The starting design is a 72-residue helical minibinder against bacterial 6,7-dimethyl-8-ribityllumazine synthase, an enzyme of riboflavin biosynthesis.

Target sequence: MREIKGRMDASGKRFVVIVSRWNELVTSALLSGALDELARHGEPEVEVIHVPGAWEIPAAASAAIEKKPPSAILALGCILQGETPHAGNLAAEVGSALMRMQVEKHLPIAWGILTPDSVEQALDRAGLKHGNKGREAALAAIEMADLLGRL

Starting binder sequence: SLLEDLLKATLETLKASETGTPEEDTENIKILEQLIAIAKANVDSGDMYDYLIFLKVALEWVKKQQARKRRQ

Co-folded model of the target and the binder:
């Protein structure tokens, strides 16, 4: 039996972090957590791309992959359920596009997009109370980038 | 607990800044600076460390909002 596992080692790898501006306090907190975690694992090369909202994340991801594929992408955002009657559809469409890119390009895209019912609920998962989802996305990105390099 | 008390104060301060005047934001900045000092003096867990990181983001966010309000 042979087991193949990704290591938490980002050394020599390049990461692209795409962060939306909508609900900027929340998304800035997600970004800060993600950057802190990335720095802890070998100080990889990091490029941060700022987009208006979650809807624009797939376009930025597609363009970044086409220009120069990174080892992984982090998608950071916040889609507040009460602000639009179509928030659930937005999250599903963004998720579908990013999943397709992962499979088609053999490239990890870590999901750090919150879909909270309130800003308070979002802040709880952006470092205030229950950890930071941006940090969690960075951990997944590091592990998957390393794992895919071993396959 | 200390962390729970700090979290409550942080949320109250951020809510106050959401609709506040630039003068109110000056006071809210002072409160956040005090919370940062308390958190730094009491880093005893990963939760307190993550909270400290969040406070620094929140402080910069309030400063940014204050500057925007003053340009209007």
């Amino acid at each position: 039996m042979r087991e193949i596992k990704g290591r938490m080692d980002a050394s020599g790898k390049r990461f692209v972090v795409i962060v939306s501006r909508w609900n900027e306090l929340v998304t800035s907190a997600l970004l800060s957590g993600a950057l802190d975690e990335l720095a802890r694992h070998g100080e990889p090369e990091v490029e941060v791309i700022h987009v208006p909202g979650a809807w624009e994340i797939p376009a930025a991801a597609s363009a970044a992959i086409e220009k120069k594929p990174p080892s992984a992408i982090l998608a950071l955002g916040c889609i507040l359920q009460g602000e639009t009657p179509h928030a659930g559809n937005l999250a599903a469409e963004v998720g579908s596009a990013l999943m397709r890119m992962q499979v088609e390009k053999h490239l990890p895209i870590a999901w750090g997009i919150l879909t909270p019912d309130s800003v308070e609920q979002a802040l709880d998962r952006a470092g205030l109370k229950h950890g930071n989802k941006g940090r969690e996305a960075a951990l997944a990105a590091i592990e998957m980038a390393d794992l895919l390099g071993r396959l | 607990s200390l962390l729970e008390d700090l979290l409550k104060a942080t949320l109250e301060t951020l809510k106050a800044s959401e609709t506040g005047t630039p003068e109110e934001d000056t006071e809210n900045i002072k409160i956040l600076e005090q919370l940062i000092a308390i958190a730094k003096a009491n880093v005893d867990s990963g939760d307190m460390y993550d909270y400290l990181i969040f406070l620094k983001v929140a402080l910069e966010w309030v400063k940014k909002q204050q500057a925007r309000k003053r340009r209007q």

All structures and outcomes here are computed rather than measured, with each effect judged from a predicted interface.

The binder meets the target with its first and third helices. On helix 1, Leu7 and Leu11 rest against the target's loop residue Leu128, Leu14 touches target Leu25, and Lys15 pairs with target Glu120. On helix 3, Tyr51, Ile53, Phe54, Val57 and Trp61 cover a surface running from that loop to the target helix bearing Leu25, Ala29 and Asp36. Binder Tyr49 hydrogen-bonds to target Asp36 and Arg40, while Asp50 and Lys64 form salt bridges with target Arg135 and Glu24, respectively. Each mutant is made from the best design so far and compared with it.

Does changing isoleucine 53 to lysine make this a weaker binder?

Prediction: Not weaker, just about equivalent. On helix 3, isoleucine lies against target Asp36. Lysine keeps that contact and adds a salt bridge, whose benefit may be offset by the cost of drawing charged groups away from water. Isoleucine stays.

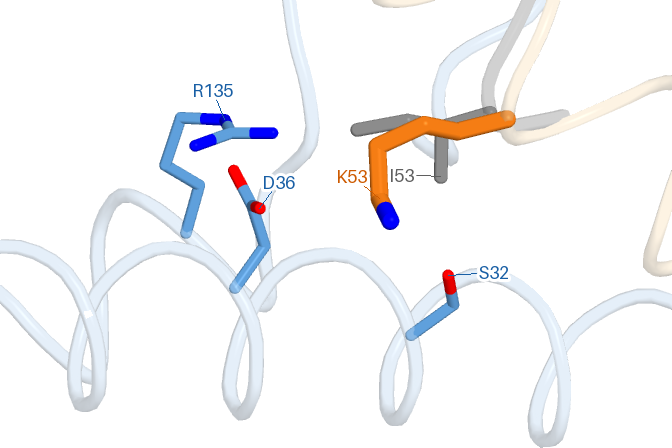
Isoleucine 53 to lysine, with the old side chain in gray, the new one in orange, and target Ser32, Asp36 and Arg135 in blue. Only one of the repeated predictions is pictured each time, with dashes for its possible hydrogen bonds; some don't hold up in repeat predictions, and the text doesn't count them.

What is the verdict on leucine 11 to glycine: tighter, looser or the same binding?

Prediction: About the same. This helix 1 leucine touches target Glu120 and Leu128, whereas glycine makes no lasting contact. Those interactions appear to contribute little, and the mutation is not kept.

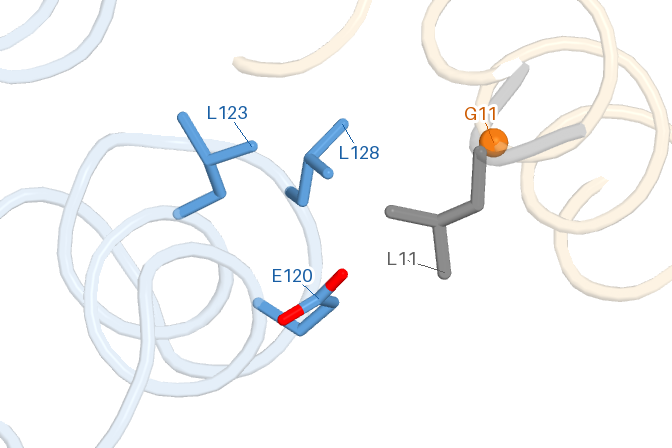
Leucine 11 to glycine, with target Glu120, Leu123 and Leu128.

Does glycine 46 to glutamine damage the interface?

Prediction: No, it likely benefits binding. Glycine, on helix 3, has no consistent target partner. Glutamine grazes target Arg40 and Arg135, and binder Ile53 gains contact with target Ser32. Since glutamine's own contacts are so light, part of the benefit may come from replacing flexible glycine with a better helix former. The mutation is carried forward.

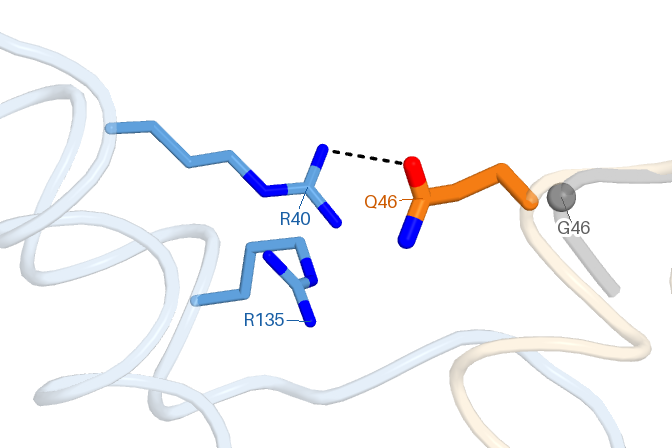
Glycine 46 to glutamine, with target Arg40 and Arg135.

Is isoleucine 53 to tyrosine favourable or unfavourable for binding?

Prediction: Unfavourable. Isoleucine now sits against target Ser32 and Asp36. Tyrosine adds a hydrogen bond to Asp36 but gives up Ser32, and binder Thr10 loses a contact with target Leu128. The bulky ring may fit this helix surface less well than isoleucine or flexible lysine. Ile53 remains.

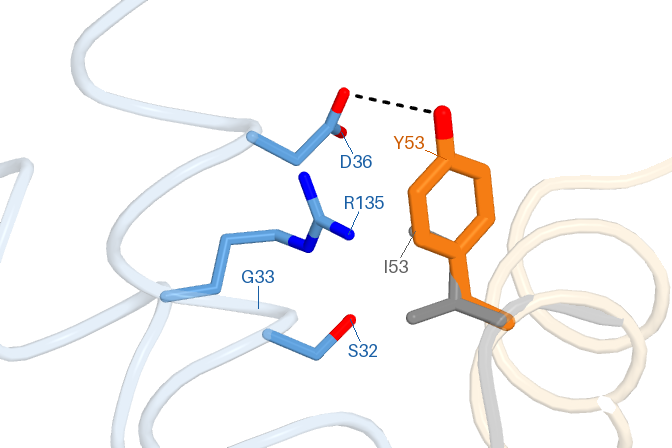
Isoleucine 53 to tyrosine, with target Ser32, Gly33, Asp36 and Arg135.

Does the aspartate 47 to alanine mutant gain or lose affinity?

Prediction: It gains affinity. Aspartate, on helix 3, only brushes target Lys129 and Gly131, and alanine makes no persistent contact. Elsewhere, binder Asp50 now meets target Gly127 and Phe54 reaches target Leu25, although Thr10 leaves target Leu128. Alanine may steady the helix and let its neighbours settle against the target. This becomes the best design so far.

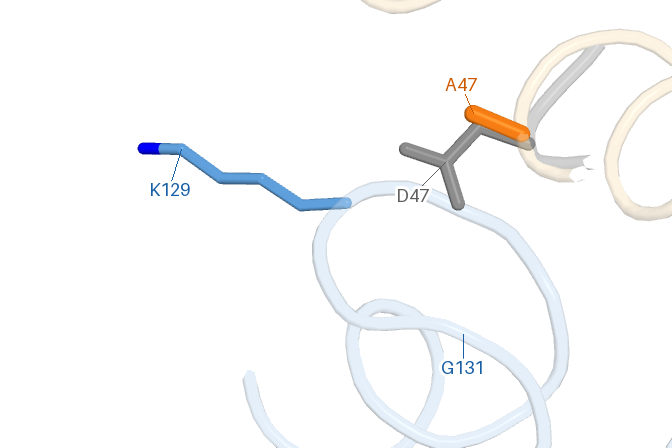
Aspartate 47 to alanine, with target Lys129 and Gly131.

Might alanine 58 to valine weaken binding?

Prediction: Yes, a much weaker binder. Either residue only skims target Leu25, but further along helix 3, Asp50 loses target Gly127, and Tyr51 loses both its backbone hydrogen bond to Gly127 and its contact with target Leu128. The larger, branched side chain plausibly shifts how the helix sits against the loop. Alanine is retained.

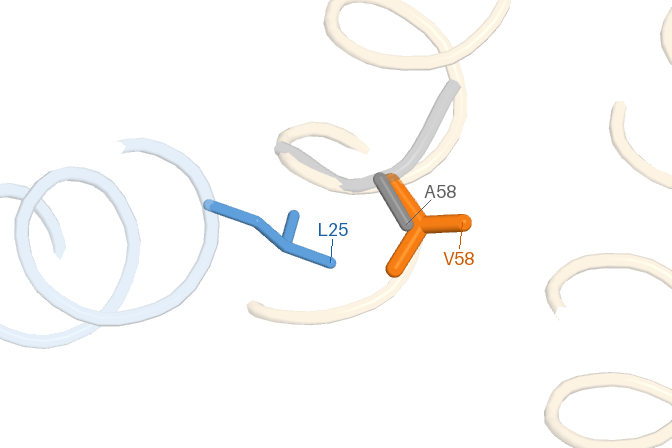
Alanine 58 to valine, with target Leu25.

Is binding tighter, looser or the same with tyrosine 51 to threonine?

Prediction: Much looser. Tyrosine lies against target Leu128 while its backbone hydrogen-bonds to the backbone of target Gly127. Threonine hardly reaches either, and binder Phe54 also loses Gly127. The ring probably holds helix 3 in place on the loop, so that even a backbone bond depends on the side chain. Tyr51 stays.

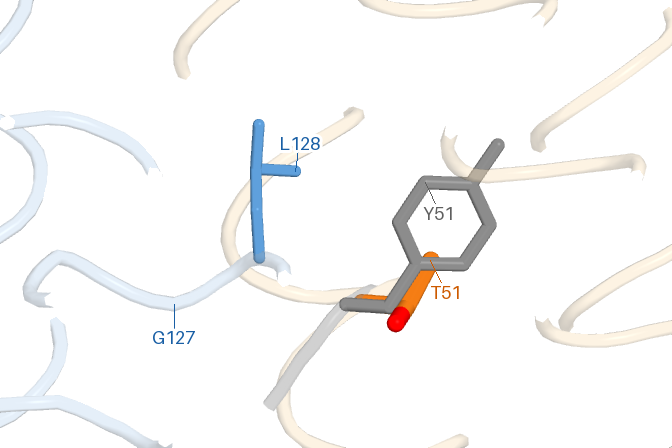
Tyrosine 51 to threonine, with target Gly127 and Leu128.

Would phenylalanine 54 to tyrosine harm the interface?

Prediction: Yes, binding likely suffers greatly. From helix 3, phenylalanine reaches into a largely nonpolar pocket formed by target Leu25, Ala29, Leu123, Gly127 and Leu128. The mutant cannot be placed reliably on the target, so its contacts are unknown. One possibility is that the pocket offers neither room nor a partner for the added hydroxyl. The mutation is dropped.

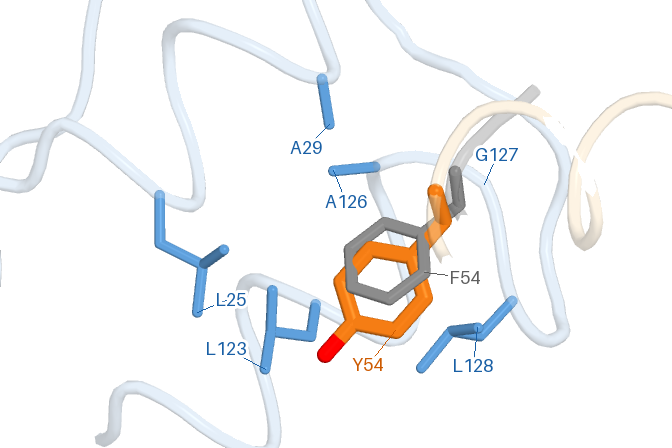
Phenylalanine 54 to tyrosine, with target Leu25, Ala29, Leu123 and Ala126 through Leu128.

Is phenylalanine 54 to valine a favourable or an unfavourable change?

Prediction: Unfavourable. Valine keeps target Gly127 and Leu128 but loses Leu25, Ala29 and Leu123, and binder Tyr49 no longer leans on target Arg40. Though hydrophobic, valine seems too short to span the pocket, and it is not adopted.

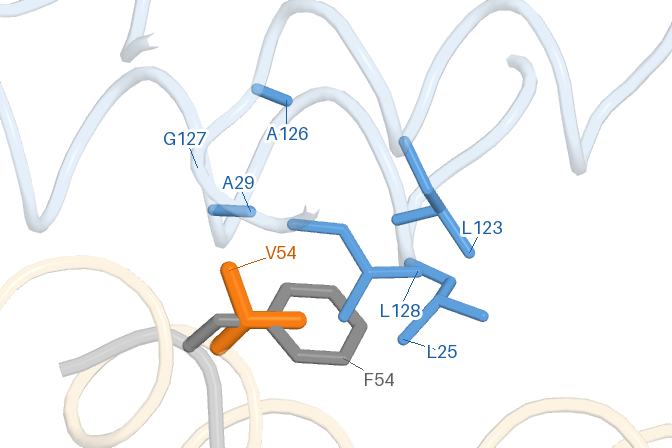
Phenylalanine 54 to valine, with target Leu25, Ala29, Leu123 and Ala126 through Leu128.

Is affinity gained or lost with phenylalanine 54 to arginine?

Prediction: A great deal is lost. No trustworthy bound arrangement emerges to compare with phenylalanine's contacts. Burying a charge among the target's leucines would probably be costly. Phe54 remains.

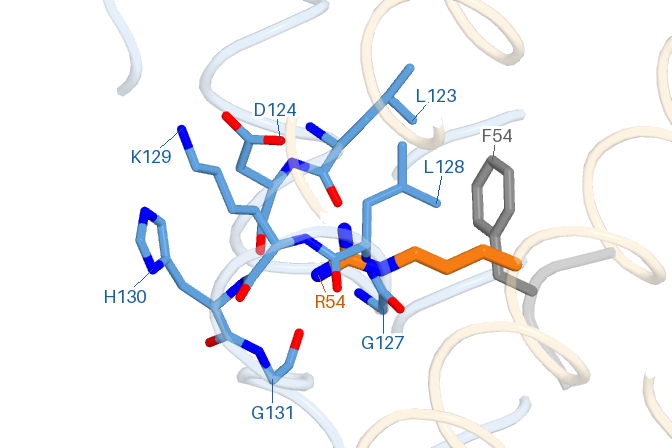
Phenylalanine 54 to arginine, overlaid on the earlier design's pose, with target Leu123, Asp124 and Gly127 through Gly131.

Does phenylalanine 54 to methionine make for a weaker binder?

Prediction: Yes, far weaker. Like valine, methionine keeps only target Gly127 and Leu128, which suggests that a flexible nonpolar chain cannot stand in for the flat ring. These contacts do not explain why its loss is larger than valine's. Phenylalanine is kept.

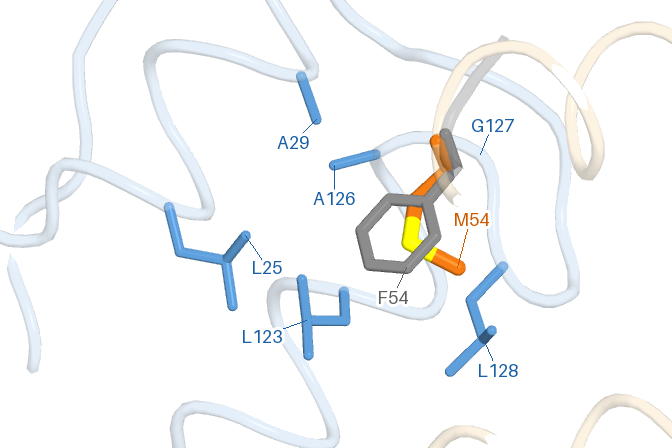
Phenylalanine 54 to methionine, with target Leu25, Ala29, Leu123 and Ala126 through Leu128.

What is the verdict on valine 57 to glutamate: tighter, looser or the same?

Prediction: Far looser. Valine, on helix 3, rests on target Ser28 and Ala29. Glutamate keeps both and hydrogen-bonds to target Ser28 and Ser32, while binder Gln46 gains a hydrogen bond to target Arg40 and contact with Arg135. The added contacts do not account for the loss; a likely cause is a partly buried carboxylate with no positive partner. Valine stays.

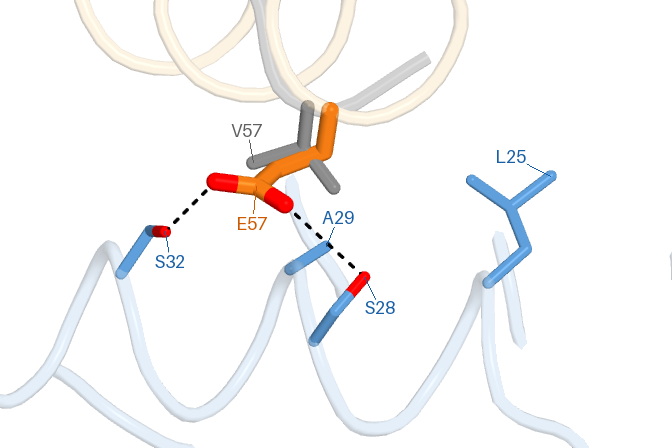
Valine 57 to glutamate, with target Leu25, Ser28, Ala29 and Ser32.

Does leucine 7 to glutamine damage the interface?

Prediction: No, binding likely improves. On helix 1, glutamine preserves leucine's contacts with target Leu128 and Lys129 and adds a hydrogen bond to the Leu128 backbone. Binder Thr10 regains Leu128, although Phe54 loses target Leu25. A neutral amide seems well suited to a loop with backbone groups free to bond. The mutation is carried forward.

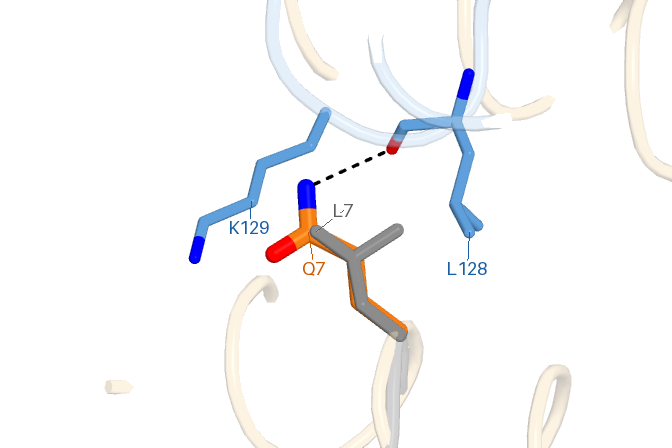
Leucine 7 to glutamine, with target Leu128 and Lys129.

Is arginine 71 to alanine favourable or unfavourable for binding?

Prediction: Neither; it looks neutral. The position lies at the far end of helix 3, where neither side chain engages the target. The best design so far is unchanged.

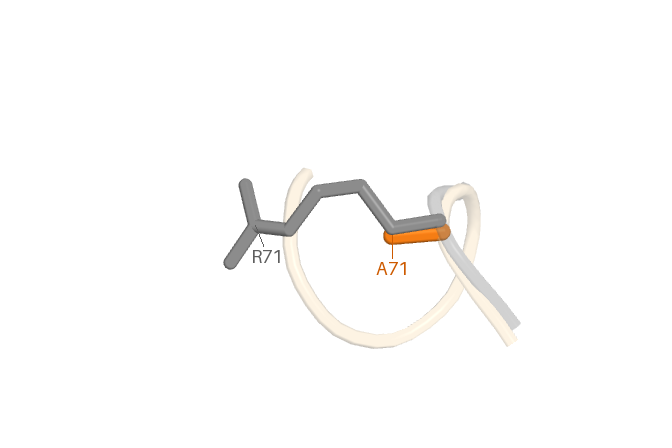
Arginine 71 to alanine, with no target residue near enough to be drawn.

Does the tryptophan 61 to tyrosine mutant gain or lose affinity?

Prediction: Neither; affinity is essentially unchanged. Both rings reach from helix 3 to cover target Leu25, so the full size of tryptophan appears unnecessary. With no gain, Trp61 stays.

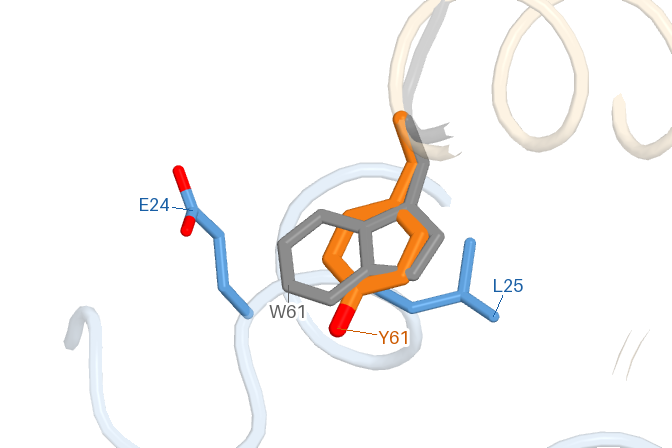
Tryptophan 61 to tyrosine, with target Glu24 and Leu25.

Might tryptophan 61 to histidine make the binder weaker?

Prediction: Not weaker, just comparable. Histidine is smaller and more polar, yet it maintains the contact with target Leu25. A ring laid against that leucine may be all this position needs. The mutation is not kept.

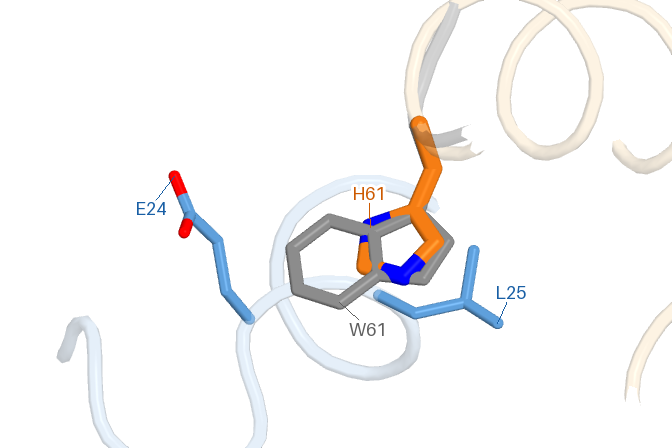
Tryptophan 61 to histidine, with target Glu24 and Leu25.

Does glutamine 7 to lysine give tighter, looser or the same binding?

Prediction: Looser. Lysine still touches target Leu128 and Lys129 and forms salt bridges with target Glu120 and Asp124, while binder Glu4 pairs with Lys129. However, the hydrogen bond to the Leu128 backbone disappears, and the new positive charge sits near that of Lys129. For lysine, these costs may outweigh the salt bridges. Gln7 remains.

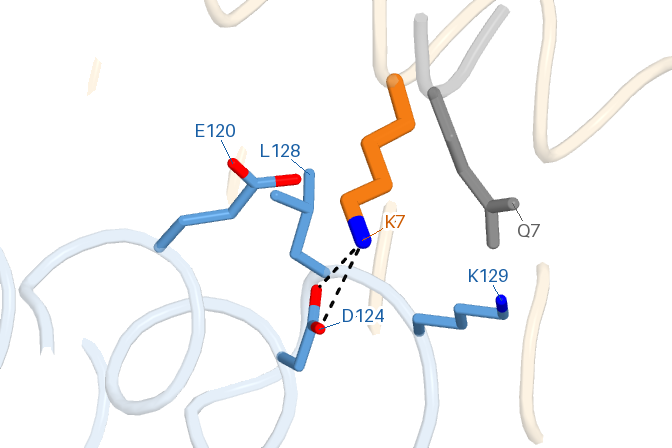
Glutamine 7 to lysine, with target Glu120, Asp124, Leu128 and Lys129.

Would glutamine 7 to arginine harm the interface?

Prediction: No, binding likely holds. Arginine also trades the backbone hydrogen bond for salt bridges with target Glu120 and Asp124, while staying against target Leu128 and the like-charged Lys129. The contacts do not explain why it fares better than lysine, though its more diffuse charge may help. Glutamine is kept.

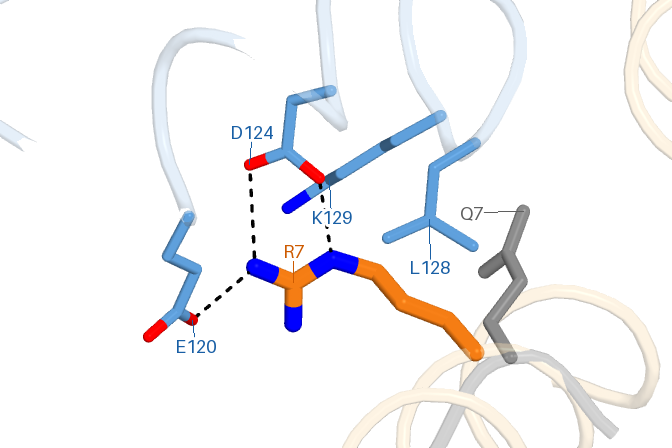
Glutamine 7 to arginine, with target Glu120, Asp124, Leu128 and Lys129.

The best design overall combines glycine 46 to glutamine, aspartate 47 to alanine and leucine 7 to glutamine. It ranks far above the starting design in predicted binding, and its interface is modelled with confidence.

Final binder sequence: SLLEDLQKATLETLKASETGTPEEDTENIKILEQLIAIAKANVDSQAMYDYLIFLKVALEWVKKQQARKRRQ

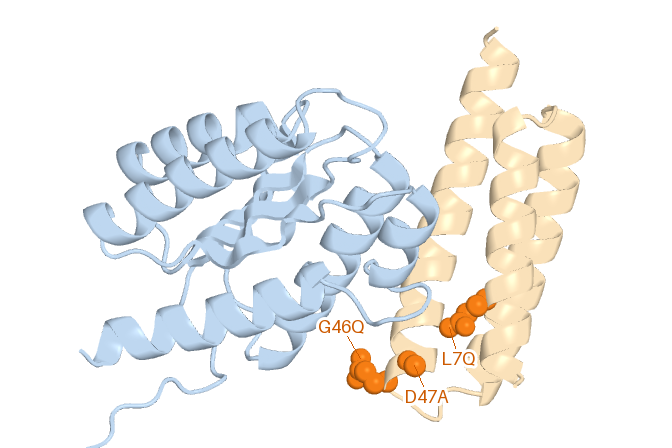
The whole final complex, with the target in pale blue, the binder in pale orange, and the side chains that differ from the start as orange spheres.

Against this target, the predictions favour a binder anchored at the Gly127 and Leu128 loop and the nonpolar pocket beside it. That means phenylalanine at binder position 54, which none of the tested replacements matches, and tyrosine at 51 against the loop. Compact nonpolar residues suit the nearby positions, with valine at 57 and alanine at 58. Around this core, the predictions favour glutamine at 7 to bond with the loop backbone, and the good helix formers glutamine and alanine at 46 and 47. Binder Tyr49, Asp50 and Lys64 keep their polar links to the target, though no mutant tests them.

There is more freedom at binder position 61, where tryptophan, tyrosine and histidine serve about equally, and positions 11 and 71 each tolerate a much smaller residue. Position 53 accepts isoleucine or lysine. The predictions argue against replacing Phe54, and against threonine at 51, tyrosine at 53, a negative charge at 57, added bulk at 58 and lysine at 7. Extra hydrogen bonds or salt bridges do not by themselves improve predicted binding, so shape and the cost of burying charge should be weighed first.